Side-chain edits to an antibody Fv directed at prolyl 3-hydroxylase 1

The target was a portion of chicken prolyl 3-hydroxylase 1 (P3H1), a collagen-modifying enzyme.

Target sequence: SHLVCRTAIDEKQEGRSDNSHEVHVDNCILNAEALVCVKEPPAYTFRDYSAILYLNGDFEGGAFYFTELDAKTQTAEVQPQCGRAVGFSSGSENPHGVKAVTKGQRCAIALWFTL

Starting Fv: VH: QVQLQQSGPRLVRPSQTLSLTCAISGDSVSSNSAAWSWIRQSPSRGLEWLGRTYYRSKWYNDYAVSVKSRITVNPDTSRNQFTLQLNSVTPEDTALYYCARGHPEYWAFDIWGQGTLVTVSS VL: QSALTQPASVSGSPGQSITISCTGTSSDVGSYNYVSWYQQHPDKAPKVLLYYVSERPSGVSSRFSGSKSGNTASLTISGLQAEDQADYHCSSYTSSKTYVFGGGTKLTVL

The predicted pose of the binder on its target:
């Protein structure tokens, strides 16, 4: 497991341009330009399933989202909520990222499973 | 606390082999959570990644194109260290050499050795 | 020549925000989110400030932020302080399974 906390970007910045975590895949190396995800070391190729458990919900922004392999075309979004869990296969079918946290702090636990 | 301690000679003559060692404490050279790199820095060329070794069920190496024909990076599991060998050096190889730990998920160099200034001259 | 292009120098006054650019190609910055930034004070080893474009390690001030658009990554330092005066380096993973660095940017705080 892995505890991840993100705080809003400096209050002096106007826009919400910086994602809290850019789009990636948990068990392969995503090349969004070529639209492939290469399952090879040193990536953690042995991860089969991933989960995120949200520890709080008292923040703005920070939505978890899935994309196509282009890392741009959003296919789904999950709003954070204390105690909410998101489970998904770790492979190329689930590129995902976290949008900018615009106010407060987002905390979650990341888990990975090998079958 | 992970720490990297470098050792090796500071002066190497042209055409010889530059050899440096990086000893690891607080982590294992065979950790599946790390990769082990050599990076050098010179005033004219800045930071330059040279190559790495890492263990994922077997040992792998990746090398920068500019030095690929001359470089070897080897692990030593019994001493928990890794080495740089750069063959056929010229004065252009004069630089401050660093070893560094790469985190494979983040693909960044999060722990650096203290640096070893190597001068190549006759 | 460095593989990634950074401005040679930038300057700012205490309290201001500055941005340092890092321009690569479709084979590195454009294809991968494996972009990192390092701060280096004189006679010291580089210290990672950001990885994965925008992620801050524990202990790095939230005044440091990062973003990427196309082939260009950016480091922004807000609320500039005297201790921010240093060299800043970007790096990226490449399609050849290598890493490349920018030429470095000297930040002067006036």

The site comprised loops and strands. The heavy chain met target Pro41, Pro42 and Arg47, while the light chain covered target Arg6, Glu40 and much of the stretch from Asn19 to Glu33. Binder residues are labelled heavy or light, and each chain is numbered sequentially rather than by an antibody scheme. All complexes were modelled, and all outcomes were predicted rather than measured.

1. The first trial changed heavy arginine 56 to valine, heavy proline 104 to methionine and light serine 31 to glutamine. The arginine had hydrogen-bonded to the target Pro42 backbone, the proline had grazed target Pro42 and Tyr44, and the serine had bonded to target Asn31 and Ala32. The predicted effect was a large impairment. No reliable pose emerged, so contacts could not explain it.

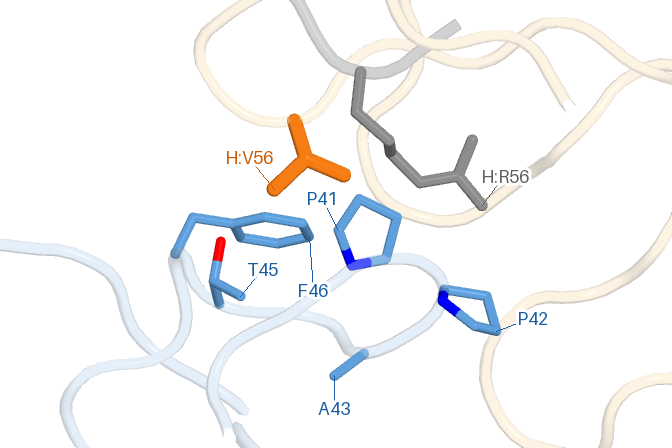
Heavy arginine 56 to valine near target Pro41 and Pro42, with the old side chain gray, the new one orange and target residues blue. These views use one predicted model apiece and draw its polar contacts as dashes; the text goes by what most predictions agree on, which may be fewer bonds.

2. Heavy glycine 102 went to aspartate, heavy histidine 103 to tyrosine, light glutamate 55 to asparagine and light arginine 56 to tyrosine. Only the glutamate had made firm contacts, with target Arg6 and His21. For predicted binding, the set was highly beneficial, and it became the incumbent. Light Asn55 lost the salt bridge but held target His21, while light Tyr56 lay against target Arg6 and bonded to the Thr7 backbone. Removing a positive charge near target Arg6 may have helped, although no edit was isolated.

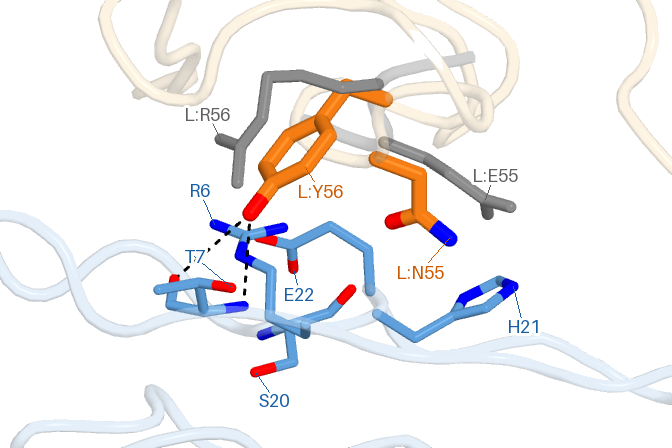
Light glutamate 55 to asparagine and arginine 56 to tyrosine, with target Arg6, Thr7 and His21.

3. Light tyrosine 56, which touched target Arg6 and Thr7, reverted to arginine, and light serine 95, without stable contacts, also became arginine. The pair appeared likely to impair modelled binding and was dropped. Light Arg95 only brushed target Asn31, while light Arg56 sat near target Arg16, suggesting repulsion.

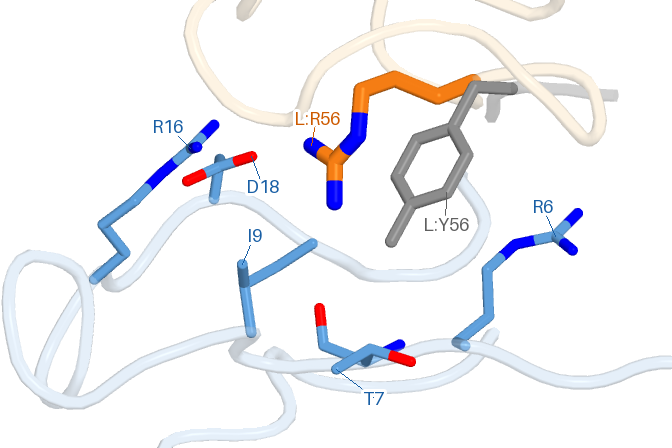
Light tyrosine 56 to arginine, with target Arg6, Thr7 and Arg16.

4. Heavy aspartate 102 was changed to glutamate, light asparagine 55 to tyrosine and light tyrosine 56 to glutamate. The aspartate had no lasting partner, and the light residues had engaged target His21, Arg6 and Thr7. So edited, the Fv was expected to bind less strongly, and the incumbent stood. Light Tyr55 rested on target Val4 and His21, and light Glu56 paired with target Arg16. Hydrogen bonds lost from light Tyr32 and Tyr34 to target Asn31 and Leu30 may have outweighed these gains.

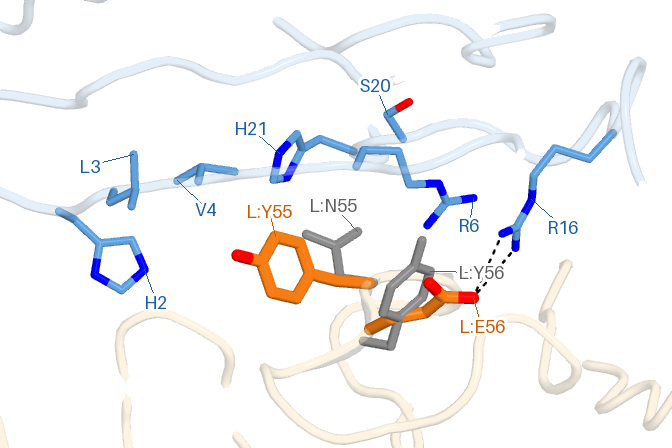
Light asparagine 55 to tyrosine and tyrosine 56 to glutamate, with target Val4, Arg16 and His21.

5. Light tyrosine 52, which lay against target His21 and His24, was changed to glutamate. Modelling indicated essentially unaltered binding, and the edit was not kept. The glutamate hydrogen-bonded to target His24, perhaps offsetting the contacts that light Tyr34 lost with target Ile29 and Leu30.

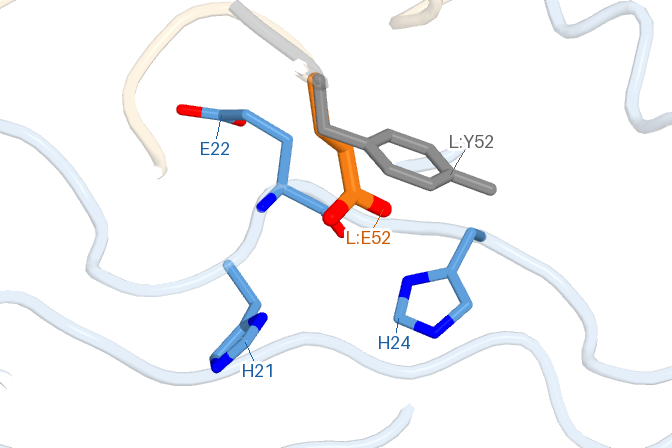
Light tyrosine 52 to glutamate, with target His21, Glu22 and His24.

6. Heavy serine 33, whose backbone bonded to target Tyr44, went to tyrosine, and light valine 53, which touched target Glu22, to threonine. The predicted effect was a wash, leaving the incumbent in place. The new ring met target Tyr44 and Phe46, but the threonine lacked stable contacts and light Tyr32 and Tyr34 left target Ile29. Gains and losses plausibly cancelled.

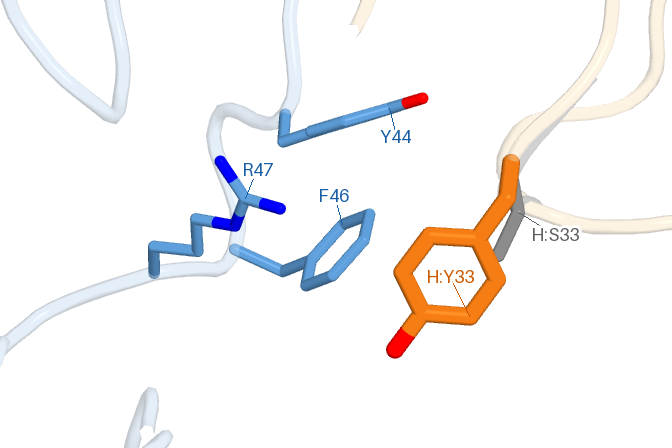
Heavy serine 33 to tyrosine, with target Tyr44 and Phe46.

7. Light asparagine 33, which contacted target Glu22 and Val23, was changed to histidine, and light tyrosine 56, against target Arg6 and Thr7, to arginine. For computed binding, the pair was slightly harmful and was discarded. The histidine preserved the bond to the target Val23 backbone, whereas the arginine lay near target Arg6 and Arg16, again suggesting repulsion.

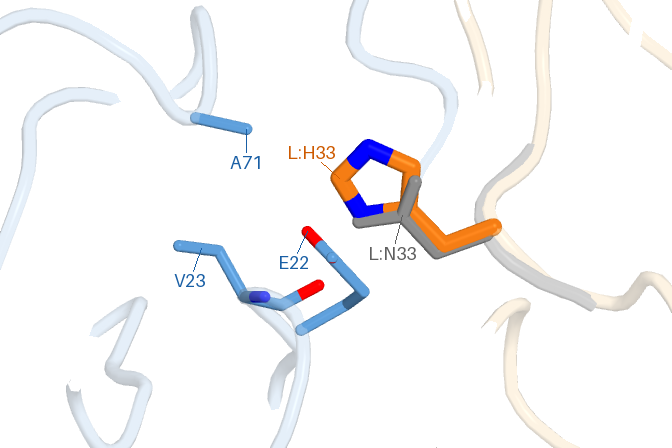
Light asparagine 33 to histidine, with target Glu22 and Val23.

8. Heavy tyrosine 103, which grazed target Tyr44, went to tryptophan. On the light chain, tyrosine 52 went to glutamate, asparagine 55 to tyrosine and tyrosine 56 to glutamate; together they had covered target His21, His24, Arg6 and Thr7. The set appeared to improve modelled binding slightly and became the incumbent. Light Glu52 bonded to target His21, light Tyr55 covered target Val4 and His21, and light Glu56 formed a salt bridge with target Arg16. The tryptophan remained peripheral. Since trial 4 shared the edits at light 55 and 56, their value probably depended on the accompanying changes.

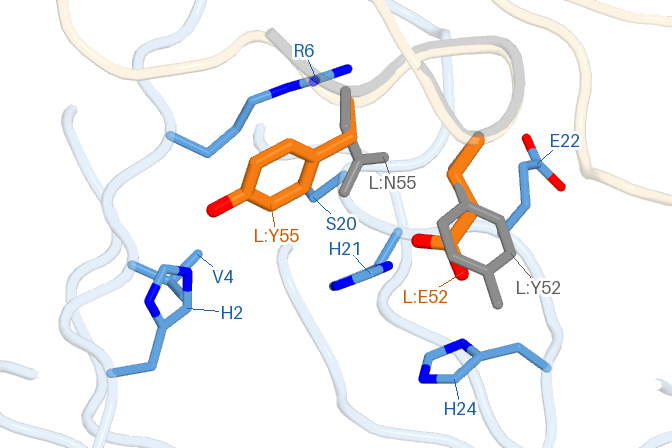
Light asparagine 55 to tyrosine and tyrosine 52 to glutamate, with target Val4, His21 and His24.

9. Heavy tyrosine 54, resting on target Pro41 and Pro42, was changed to methionine. The edited Fv was expected to bind about as strongly and was not retained. Methionine covered the same prolines, suggesting that nonpolar surface sufficed there.

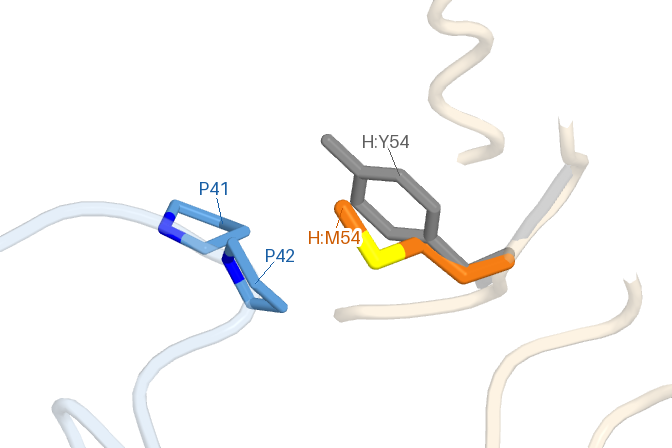
Heavy tyrosine 54 to methionine, with target Pro41 and Pro42.

10. Heavy tryptophan 103, marginally touching target Tyr44, returned to tyrosine, and light serine 31, bonded to target Asn31 and Ala32, went to glycine. Modelling indicated impaired binding, so the incumbent remained. The tyrosine was likewise marginal, and glycine kept only the backbone bond to target Ala32. The lost bond to target Asn31 may have contributed, but the two edits were not separated.

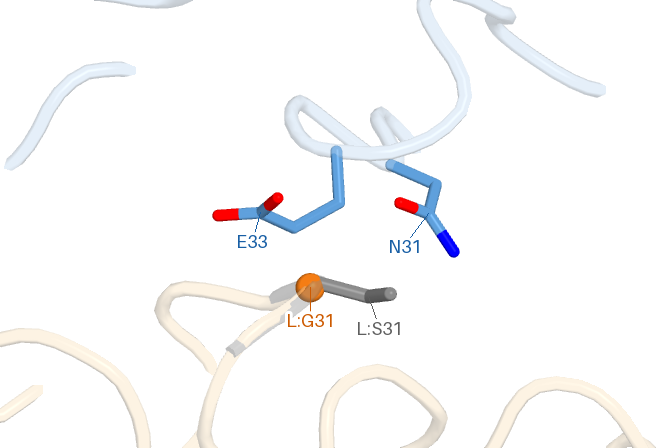
Light serine 31 to glycine, with target Asn31 and Glu33.

11. Heavy serine 33 was changed to tyrosine, heavy aspartate 102 to glutamate and light valine 29 to isoleucine. Only the serine had a stable contact, its backbone bond to target Tyr44. The predicted effect was a slight improvement, and all three edits were carried forward. Heavy Tyr33 added packing against target Tyr44 and Phe46, heavy Glu102 skimmed target Pro42, and light Ile29 found no partner. Aromatic packing was a plausible but unisolated cause, this time without the losses seen in trial 6.

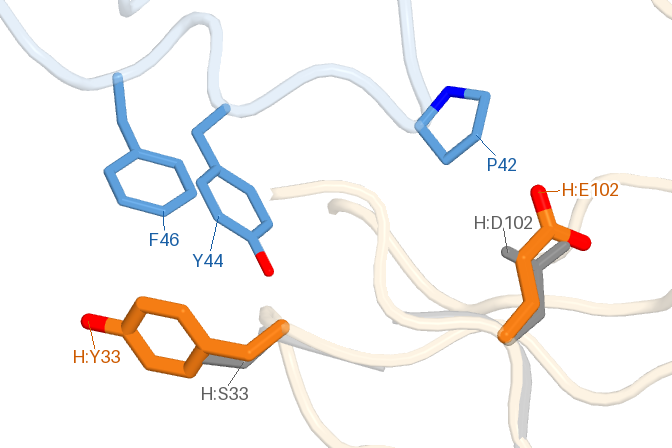
Heavy serine 33 to tyrosine and aspartate 102 to glutamate, with target Pro42, Tyr44 and Phe46.

12. Heavy arginine 52 went to glutamine, heavy proline 104 to isoleucine and light serine 31 to leucine. Both heavy residues had touched target Pro42, the proline also Tyr44, and the serine had engaged target Asn31, Ala32 and Glu33. For predicted binding, the set was severely harmful and was rejected. The Fv could not be placed with confidence, leaving the cause unresolved.

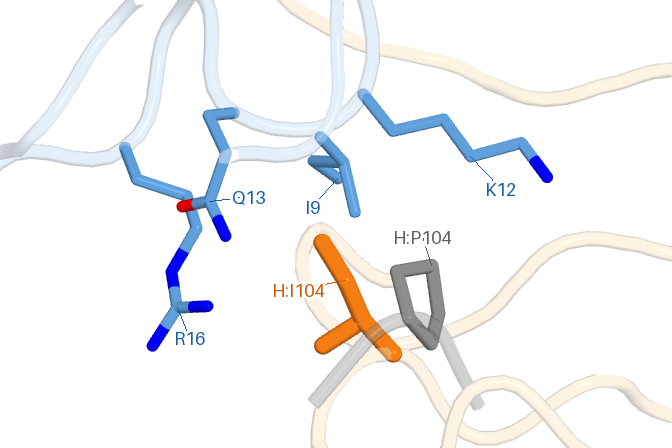
Heavy proline 104 to isoleucine, with the earlier binder superposed on the new pose, beside target Ile9, Lys12, Gln13 and Arg16.

13. Heavy proline 104, against target Pro42 and Tyr44, was changed to isoleucine, and light tyrosine 32, spanning target Ile29, Leu30 and Asn31, to glycine. The pair appeared to impair modelled binding and was set aside. Isoleucine kept the proline's contacts, but glycine lost the tyrosine's, and neighbouring light Ser31 and Asn33 lost hydrogen bonds. Removal of the aromatic ring was therefore the likelier cause.

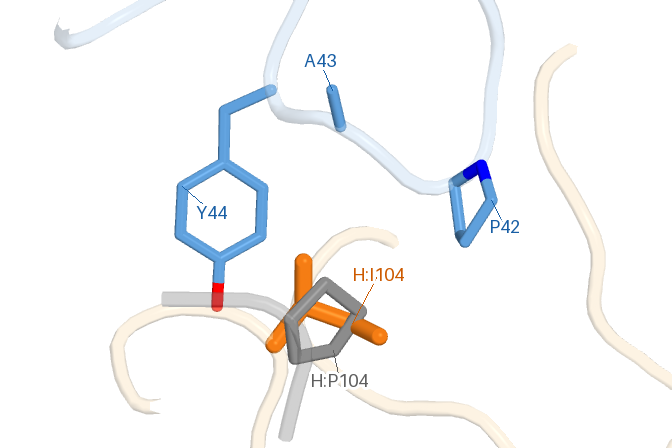
Heavy proline 104 to isoleucine, with target Pro42, Ala43 and Tyr44.

14. Heavy tyrosine 33, against target Tyr44 and Phe46, went to tryptophan; light isoleucine 29, without a partner, to valine; and light serine 31, engaging target Asn31 through Glu33, to glycine. The resulting Fv was expected to bind less strongly and was not adopted. Tryptophan retained the aromatic contacts and valine had no stable partner, so suspicion fell on the glycine, which gave up target Asn31 and Glu33.

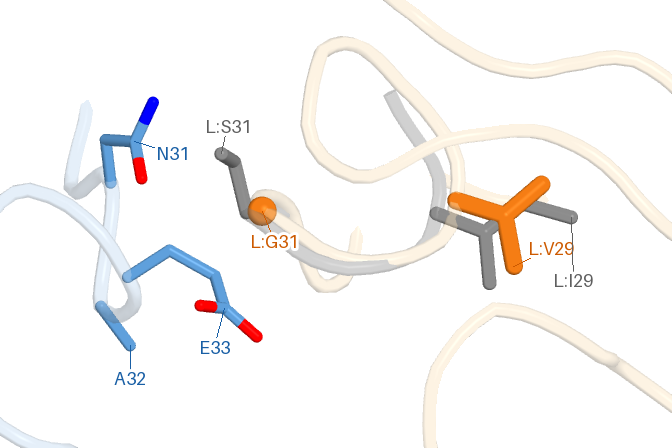
Light serine 31 to glycine and isoleucine 29 to valine, with target Asn31, Ala32 and Glu33.

15. Heavy alanine 34 was changed to tyrosine, light serine 31 to glycine and light valine 53 to threonine. The alanine had lacked stable contacts, the serine had engaged target Asn31 through Glu33, and the valine had touched target Glu22. Modelling indicated roughly unaltered binding, and the incumbent stayed. The tyrosine found no partner, the threonine grazed target Val4, and glycine again held only target Ala32. New packing between heavy Trp103 and target His2 may have compensated, but the contacts did not clearly explain this tolerance.

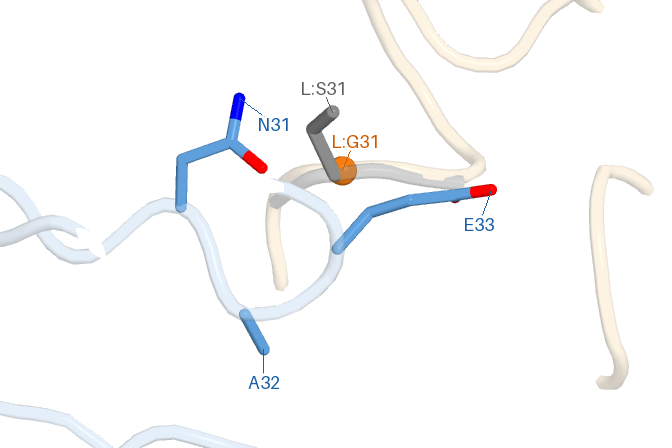
Light serine 31 to glycine, with target Asn31, Ala32 and Glu33.

The best design came from trial 11. It had a confidently modelled interface and was predicted to bind far better than the starting Fv. It carried heavy Tyr33, Glu102 and Trp103, and light Ile29, Glu52, Tyr55 and Glu56.

Final Fv: VH: QVQLQQSGPRLVRPSQTLSLTCAISGDSVSSNYAAWSWIRQSPSRGLEWLGRTYYRSKWYNDYAVSVKSRITVNPDTSRNQFTLQLNSVTPEDTALYYCAREWPEYWAFDIWGQGTLVTVSS VL: QSALTQPASVSGSPGQSITISCTGTSSDIGSYNYVSWYQQHPDKAPKVLLYEVSYEPSGVSSRFSGSKSGNTASLTISGLQAEDQADYHCSSYTSSKTYVFGGGTKLTVL

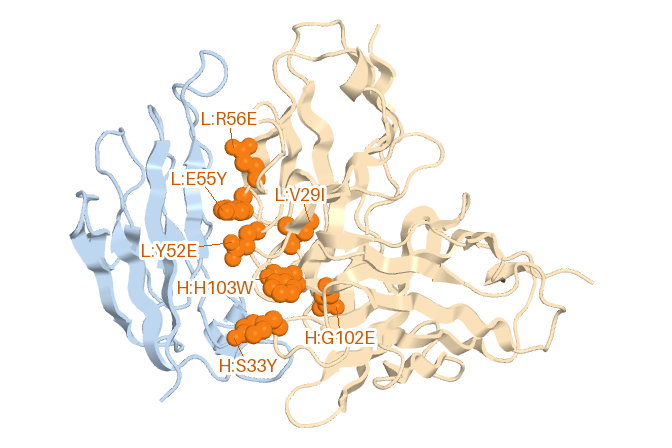
The final complex, with the target pale blue, the binder pale orange and side chains differing from the start as orange spheres.

On the heavy chain, the predictions favored an aromatic residue at 33 against target Tyr44 and Phe46. The favored design surrounded target Pro41 and Pro42 with heavy Arg52, Tyr54, Arg56, Tyr60, Pro104 and Trp107, although methionine served about equally at 54. Heavy Glu105 and light Lys97, never edited, formed salt bridges with target Arg47 and Glu40.

On the light chain, the predictions favored tyrosine at 32 over target Ile29 through Asn31 and, less consistently, a small hydrogen-bonding serine at 31. Near target Arg6 and Arg16, they favored tyrosine at light 56, or glutamate when accompanied by light Glu52, light Tyr55 and heavy Trp103. They disfavored arginine at light 56, glycine at light 32 and, most strongly, combinations that enlarged light 31 while replacing heavy Pro104 and a heavy arginine beside target Pro42. Most of these preferences were inferred from grouped edits.